# A helical minibinder for an ABC transporter ATP-binding protein

A histidine on a surface loop marks this site, offering a ring that can both stack and hydrogen-bond amid leucines, tyrosines and lysines. The target is the ATP-binding protein of a Lactobacillaceae ABC transporter, possibly a single domain of it. Every structure and binding outcome here is a computed prediction, with no experiment behind it.

Target sequence: MLEVKQLDVFIGRKQIIKGASFQVGDGEIVGLIGPNGAGKTTIMKTILALTKFKGQVLVNHQTVTSNHHQALLKVGALIEHPALYPYMTGRQNLALYAQSEVEIDELARALEMETYIDTRAKGYSLGMKQKLGIALALLNHPDLVILDEPMNGLDVEATILVRNLILRMAQKGTAFLISSHILSELERVVSNVVLINKGKILLTDSLKNFQRGNSRYYQITTDNLFASYELLESHGVVSELQKDYLKINAPDLQAAEKLLVENEQYLLTVAPEKLTFEQQVVKSLRSRQEVHQ

Starting binder, 91 residues: SITEELPMKYGKDLKARNPIIFSYLRYFAARLENVADEPYLTKEEKEEELEEIYQEGQKYLEEEREKVGDEELISLYFFVIGAFYEDYRSR

Co-folded model of the target and the binder:
Amino acid sequence: MLEVKQLDVFIGRKQIIKGASFQVGDGEIVGLIGPNGAGKTTIMKTILALTKFKGQVLVNHQTVTSNHHQALLKVGALIEHPALYPYMTGRQNLALYAQSEVEIDELARALEMETYIDTRAKGYSLGMKQKLGIALALLNHPDLVILDEPMNGLDVEATILVRNLILRMAQKGTAFLISSHILSELERVVSNVVLINKGKILLTDSLKNFQRGNSRYYQITTDNLFASYELLESHGVVSELQKDYLKINAPDLQAAEKLLVENEQYLLTVAPEKLTFEQQVVKSLRSRQEVHQ
Amino acid sequence: SITEELPMKYGKDLKARNPIIFSYLRYFAARLENVADEPYLTKEEKEEELEEIYQEGQKYLEEEREKVGDEELISLYFFVIGAFYEDYRSR
């Protein structure tokens, strides 16, 4: 659906995006992840031809240029802040772009906007404006939807509504490119991740593979953690003593269990070490050696 | 302000008469806003890029003038682009 090839972007004299390449397939939800100032919003604006660029952007196999906007007719977007007409109602804002009045009612129901959609948008809270911006981005069954921080300003209930709507549309083939600083919410919707820092793509991977990472360790607890640590170390079984557990390489787990039983020390818990999504993101951003090119 | 009033007053009519040019008008307005709000551009760089976008918009409308065939509608599109350009340039 979306192909970004060797994208270079300058704003003034400063190069913001440096040879970025990635893709979003049909029905895929790709998370664009990185620190503030990494270039996430610039990439999203550039895909929409709002910023000059070198390289190629293709949407549904059509090249995007400043002179060829037809490639973007099936693209919905919410970037930075919703571009709303404050003196129009939420319904009137949607009606400017909607091909179907029935779809306006469906989106209003899915986002729980029925009680205020017929009031002027200038009176909307931040969360209400965000919901309206999301509804605008999802109108007309787009092939590609670009969402910059879609959960910003939403409470827990609204976040769940938006997540479920994104998931349903992706199941029907809509492609998504989403950024979020709330990584736990991003994890619940993405199928693939793209990490960016300082204008460069550091990695691209499926969420499943990214979560499996380098987690080859087990966390164990025993009836006497320090004694177990010393026992394992004295017999050449490498472990890391933590406050509440021992960290052991998975291949060494059976040897560790045998040593503990032979020395009357009890394993109380055994669990694979699982880095949170956020911890894996931080680890990957700090490890420049895992990024090539 | 005039940039807020124009979509309220003319938006449905503009969309109904020519949805493709209405879509391009939206994109020109979004491009103008993007430049006007860019913190990494100097005032001089903003003015230069805003003028480029404005001239590109005018050129597009001139090329589409014959296809549209409605001089009143074309005059309205030129007026709207000019109003957005002046509003964003003055910020």

Each candidate is built on the best design so far, the incumbent, and judged against it.

## The binder's second helix, loop and third helix

Once Y24L+N34M+E38V is introduced, the predicted interaction weakens. In the incumbent, binder Tyr24 rests against target His69, and binder Glu38 against target Ile11. Binder Asn34 hydrogen-bonds to the target's Lys45, Thr51 and Leu50 backbone, a network methionine cannot reproduce. The candidate has no reliable docked structure, however, and the blame cannot be assigned to any one substitution.

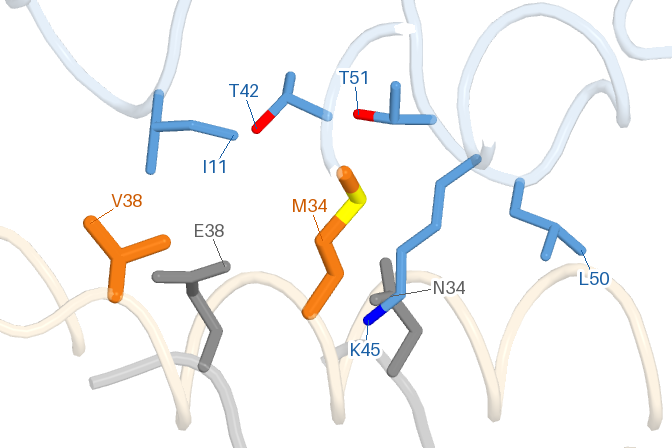
N34M and E38V near target Ile11, Lys45, Leu50 and Thr51, with old side chains gray, new ones orange and target residues blue. Here and below, any dashes link polar atoms that lie close in one sampled model; some don't hold up in repeat predictions, and the text doesn't count them.

The E52A variant's predicted affinity is lower than the incumbent's. Glu52, on the binder's third helix, forms a salt bridge with target Lys52. Alanine has neither the charge nor the reach for it, which probably explains why this binder cannot be placed with confidence.

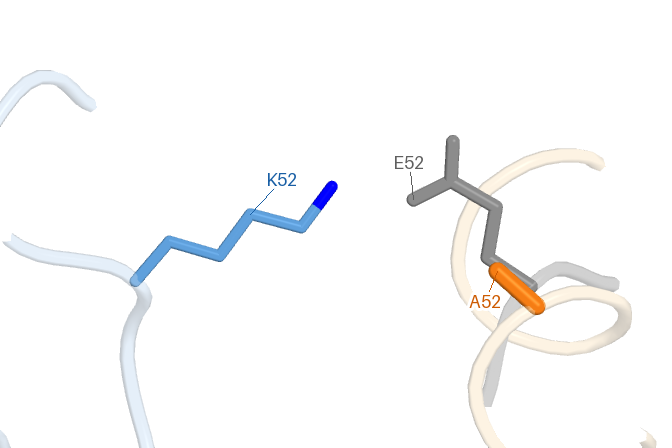
E52A on the binder, beside target Lys52.

Swapped into the incumbent, Y27L+E52R+E56I impairs modelled binding. Beforehand, binder Tyr27 grazes target Leu48 and Leu50, and binder Glu56 grazes target Ser66 and Asn67. Arginine at binder position 52 would set a positive charge opposite target Lys52. Repulsion is plausible, but the docking is uncertain and the other substitutions may contribute.

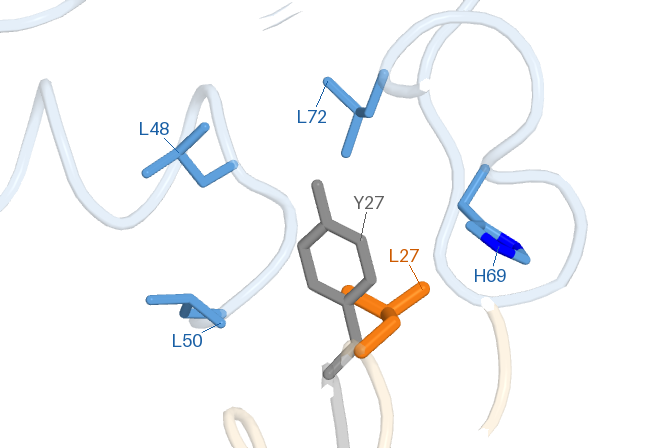
Y27L among target Leu48, Leu50, His69 and Leu72.

The binder takes E38K, and the computed outcome is a decline. Glu38, in the loop after the second helix, lies against target Ile11, whereas the lysine variant settles into no dependable arrangement. Lysine also has a long aliphatic stem, so charge reversal is the likelier cause, though the Ile11 contact does not explain why.

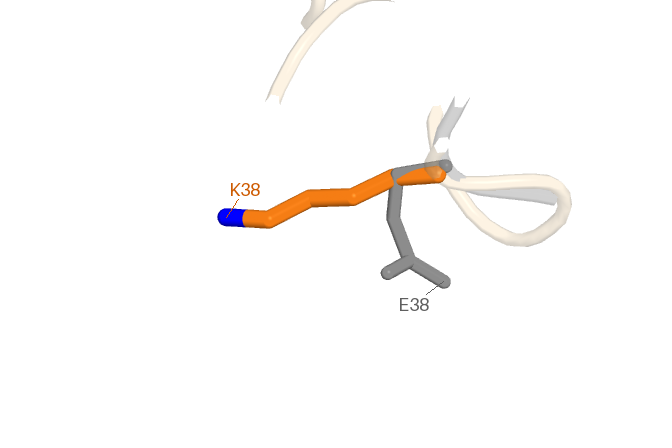
E38K, with the old binder laid onto the new pose and no target residue near enough to draw.

With N34Y in place, the modelled interaction weakens. The compact amide of binder Asn34 can both donate and accept hydrogen bonds, suiting the target's Lys45, Thr51 and Leu50 backbone. Tyrosine is presumably too large to meet those partners in the same geometry, although no trustworthy complex shows where its ring goes.

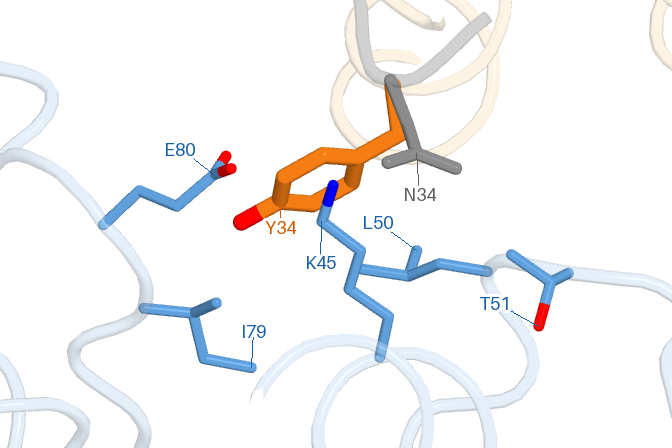
N34Y with target Lys45, Leu50, Thr51, Ile79 and Glu80.

## Around the target's histidine loop and Ile11

The E56D variant's computed affinity is higher, and it becomes the incumbent. Binder Glu56 skims target Ser66 and Asn67, while the shorter aspartate keeps the charge and skims only Asn67. Such faint contacts do not explain the gain.

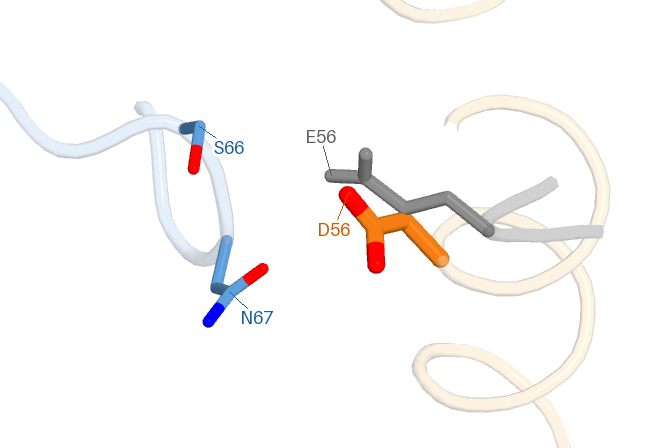
E56D beside target Ser66 and Asn67.

Placed in this incumbent, Y27W greatly boosts predicted binding and is carried forward. In the E56D model, binder Tyr27 hydrogen-bonds to the backbone of target Ala49 and Ser66 and leans on those residues and His69. Tryptophan bonds instead to the backbone of target Leu48 and lies against Ala49, Ser66, Asn67, His68, His69 and Leu72. Binder Ile20, also on the second helix, gains contact with target Leu73. The broader indole seems to fill the space beside the histidine loop better while still offering a hydrogen-bond donor.

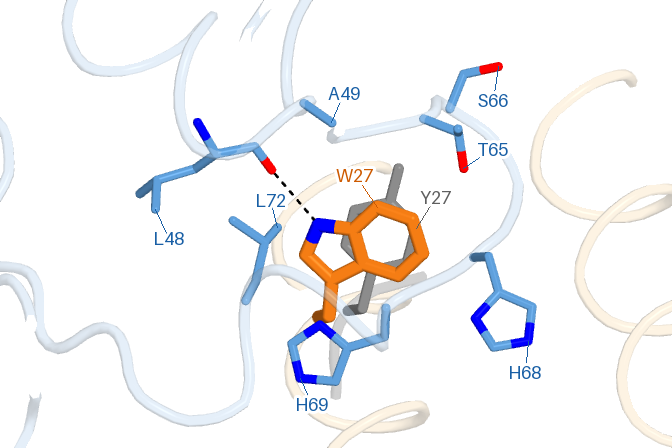
Y27W among target Leu48, Ala49, Ser66, His68, His69 and Leu72.

The next substitution is Y40F, and expected binding is essentially unchanged. Binder Tyr40, in the loop, only brushes target Ile11 and Gly12, and phenylalanine still brushes Ile11. The hydroxyl appears to contribute little, and the incumbent keeps its tyrosine.

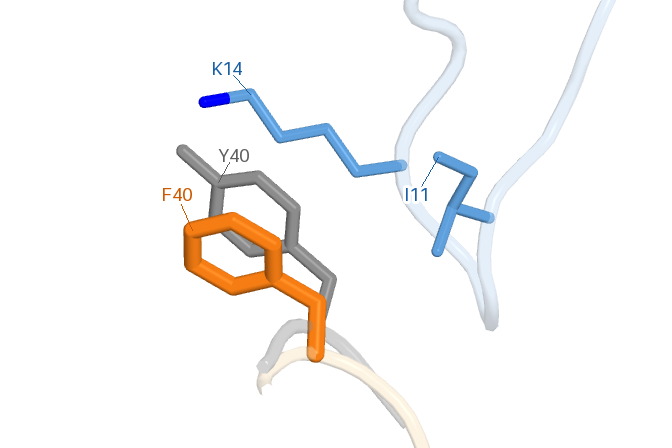
Y40F near target Ile11 and Lys14.

## The target's Tyr97 helix and the binder loop

Once R26L is introduced, the predicted interaction strengthens, giving a new incumbent. Arginine and leucine at this second-helix position both sit against target Tyr97, but leucine may suit the ring better by covering it without partly burying a charge. Other contacts shift too: binder Arg31 gains target Ser66, binder Phe22 loses target Tyr97, and binder Trp27 loses target Ala49 and Asn67.

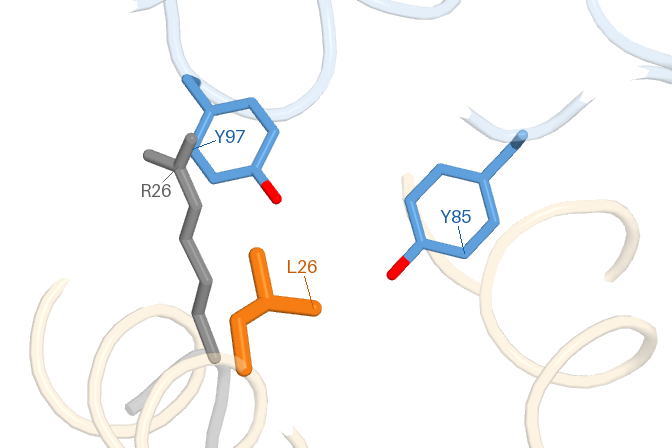
R26L with target Tyr85 and Tyr97.

The K15M variant's modelled affinity is lower than the incumbent's. Lys15, on the binder's first helix, touches target Leu96 and hydrogen-bonds to the backbone of Ala95 and Ala98, where a target helix ends. Free carbonyls at a helix end are natural partners for an ammonium group. Methionine trades those bonds for contact with target Tyr97, and binder Phe22 leaves target Leu96. Added contacts from binder Pro7 to target Leu96 and binder Trp27 to target Ala49 apparently fail to compensate.

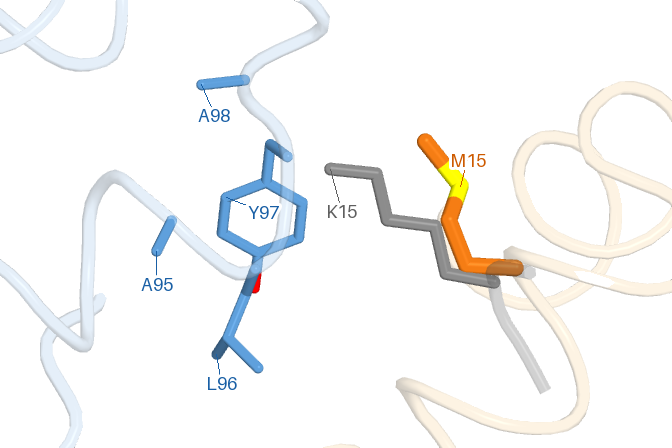
K15M beside target Ala95, Leu96, Tyr97 and Ala98.

Swapped into the incumbent, E38D impairs computed binding. Binder Glu38 rests on target Ile11, which aspartate scarcely reaches. Since the charge is unchanged, the missing methylene is the likely cause. Taken with E38K, this suggests that the position needs both glutamate's length and its charge.

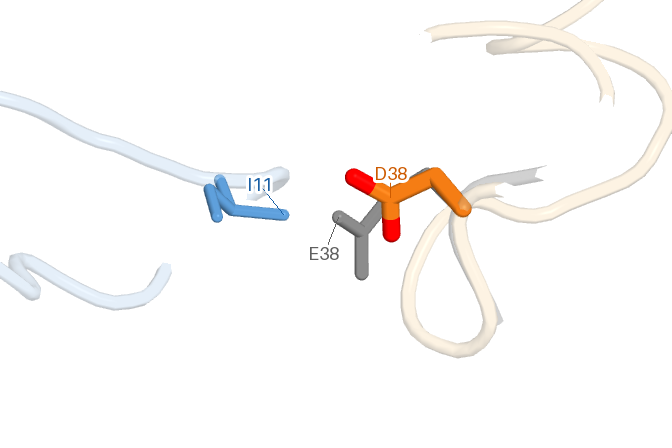
E38D next to target Ile11.

The binder takes K15F, and the predicted outcome is a steep decline. Like methionine, phenylalanine meets target Tyr97 and forfeits the backbone bonds to Ala95 and Ala98. Binder Phe22 moves from target Leu96 to Tyr97, and binder Trp27 regains target Ala49 and Asn67. Meanwhile binder Ser23 loses its hydrogen bond to target His69, and binder Arg31 its packing against target Ser66. The rigid ring may unsettle the wider interface as well as leaving the helix end unpaired.

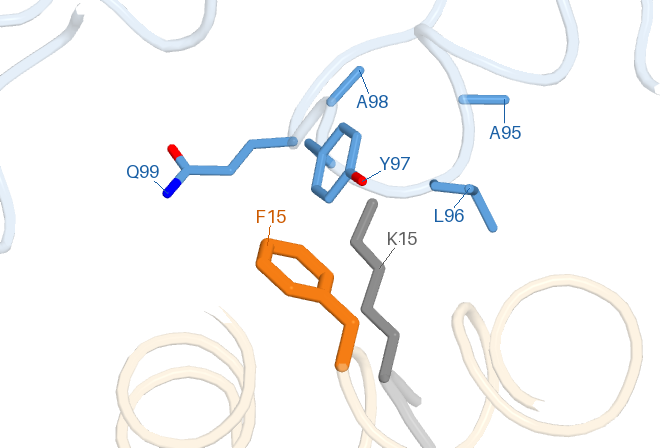
K15F alongside the target stretch from Ala95 to Gln99.

## The centre and flanks of the interface

With S23A introduced, the modelled interaction persists much as before, and the incumbent stands. Binder Ser23 hydrogen-bonds to target His69, whereas alanine makes only glancing contact with His69 and Leu73. Binder Tyr60 comes to rest on that histidine, so either the bond is worth little or the new contact offsets its loss.

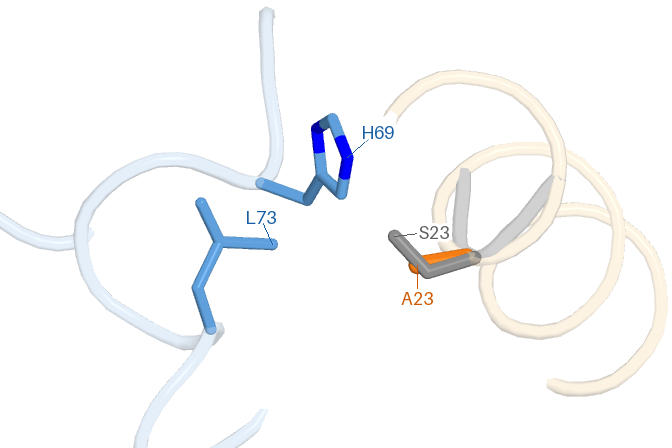
S23A near target His69 and Leu73.

The K15F+L26I+E38W variant's expected affinity is far lower. Binder Phe15 lies on target Leu96, Tyr97 and Ala98 without lysine's hydrogen bonds, while binder Ile26 keeps the Tyr97 contact. Binder Trp38 spans target Ile11 and Thr51, but binder Leu41 loses its hold on Ile11. Among other shifts, binder Glu49 gains a salt bridge to target Lys52. K15F alone causes a large drop, so its companions cannot be judged here.

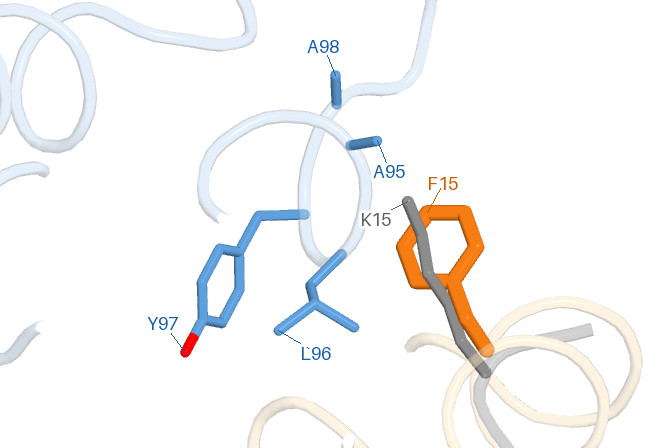
K15F with target Ala95, Leu96, Tyr97 and Ala98.

Put into the incumbent, R31Q+L41H+E52R severely impairs predicted binding. Binder Arg31 lies along target Leu50 and Ser66 and bonds to the Ser66 backbone, binder Leu41 covers target Ile11, and binder Glu52 pairs with target Lys52. The substitutions shorten the first, make the second polar and reverse the charge of the third. No credible complex emerges, and any of them could be responsible.

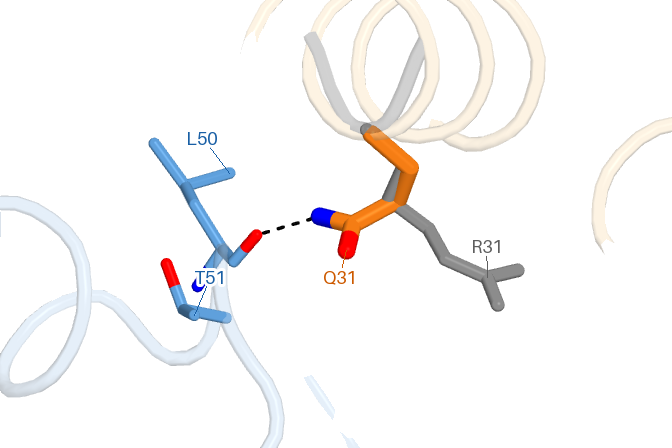
R31Q near target Leu50 and Thr51, with the old binder laid onto the new pose.

The binder takes P7L+A16S+E45D, and the computed outcome is an improvement, so all three are kept. Binder Leu7 meets target Tyr85 as proline did. Binder position 16 has no lasting target contact before or after, and position 45 still only grazes target Gly12. Binder Glu4, however, gains contact with target Tyr85 and Tyr87 and a hydrogen bond to the Tyr87 backbone. Replacing proline may let the first helix form and seat better, but no candidate tests that alone.

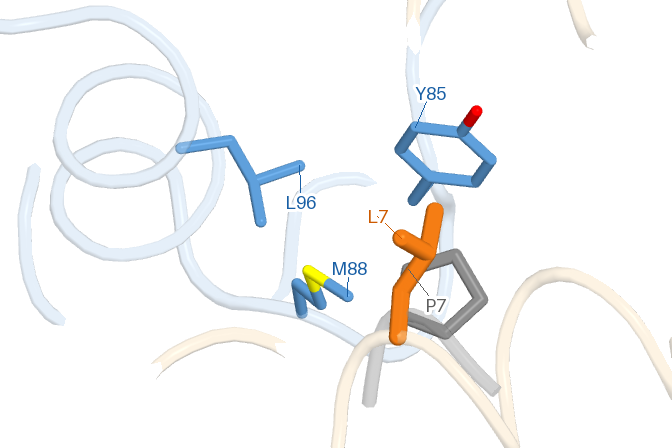
P7L near target Tyr85, Met88 and Leu96.

## The whole interface

The best design carries P7L+A16S+R26L+Y27W+E45D+E56D. It ranks far above the start in predicted binding, and its interface is modelled with confidence.

Final binder: SITEELLMKYGKDLKSRNPIIFSYLLWFAARLENVADEPYLTKEDKEEELEEIYQDGQKYLEEEREKVGDEELISLYFFVIGAFYEDYRSR

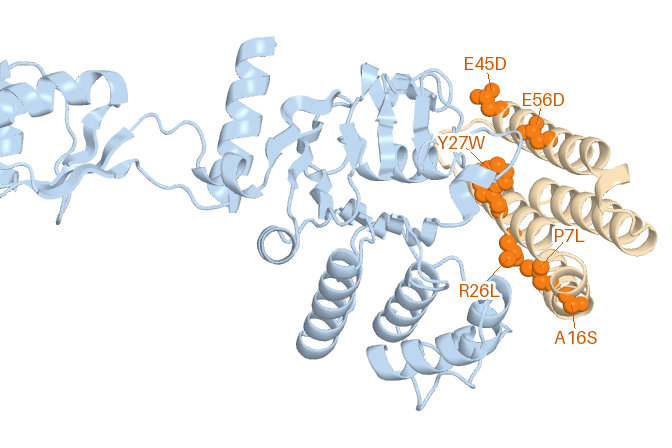
The whole final complex, target pale blue and binder pale orange, with side chains that differ from the start as orange spheres.

The predictions favor an interface built on the binder's second helix: tryptophan at 27 against the target's His69 loop, leucine at 26 against target Tyr97, and a compact amide at 34 for target Lys45, Leu50 and Thr51. On the flanks, they favor binder Lys15 at the target helix end, binder Glu38 beside target Ile11, and binder Glu52 opposite target Lys52. Aspartate is preferred to glutamate at binder position 56, for unclear reasons. Support for binder Leu7, Arg31 and Leu41 comes only from combined substitutions, and the hydroxyls of binder Ser23 and Tyr40 look dispensable.

The models argue against giving the binder a hydrophobic residue at 15, a bulky ring at 34, a shorter or positive side chain at 38, or a residue at 52 that abandons the salt bridge.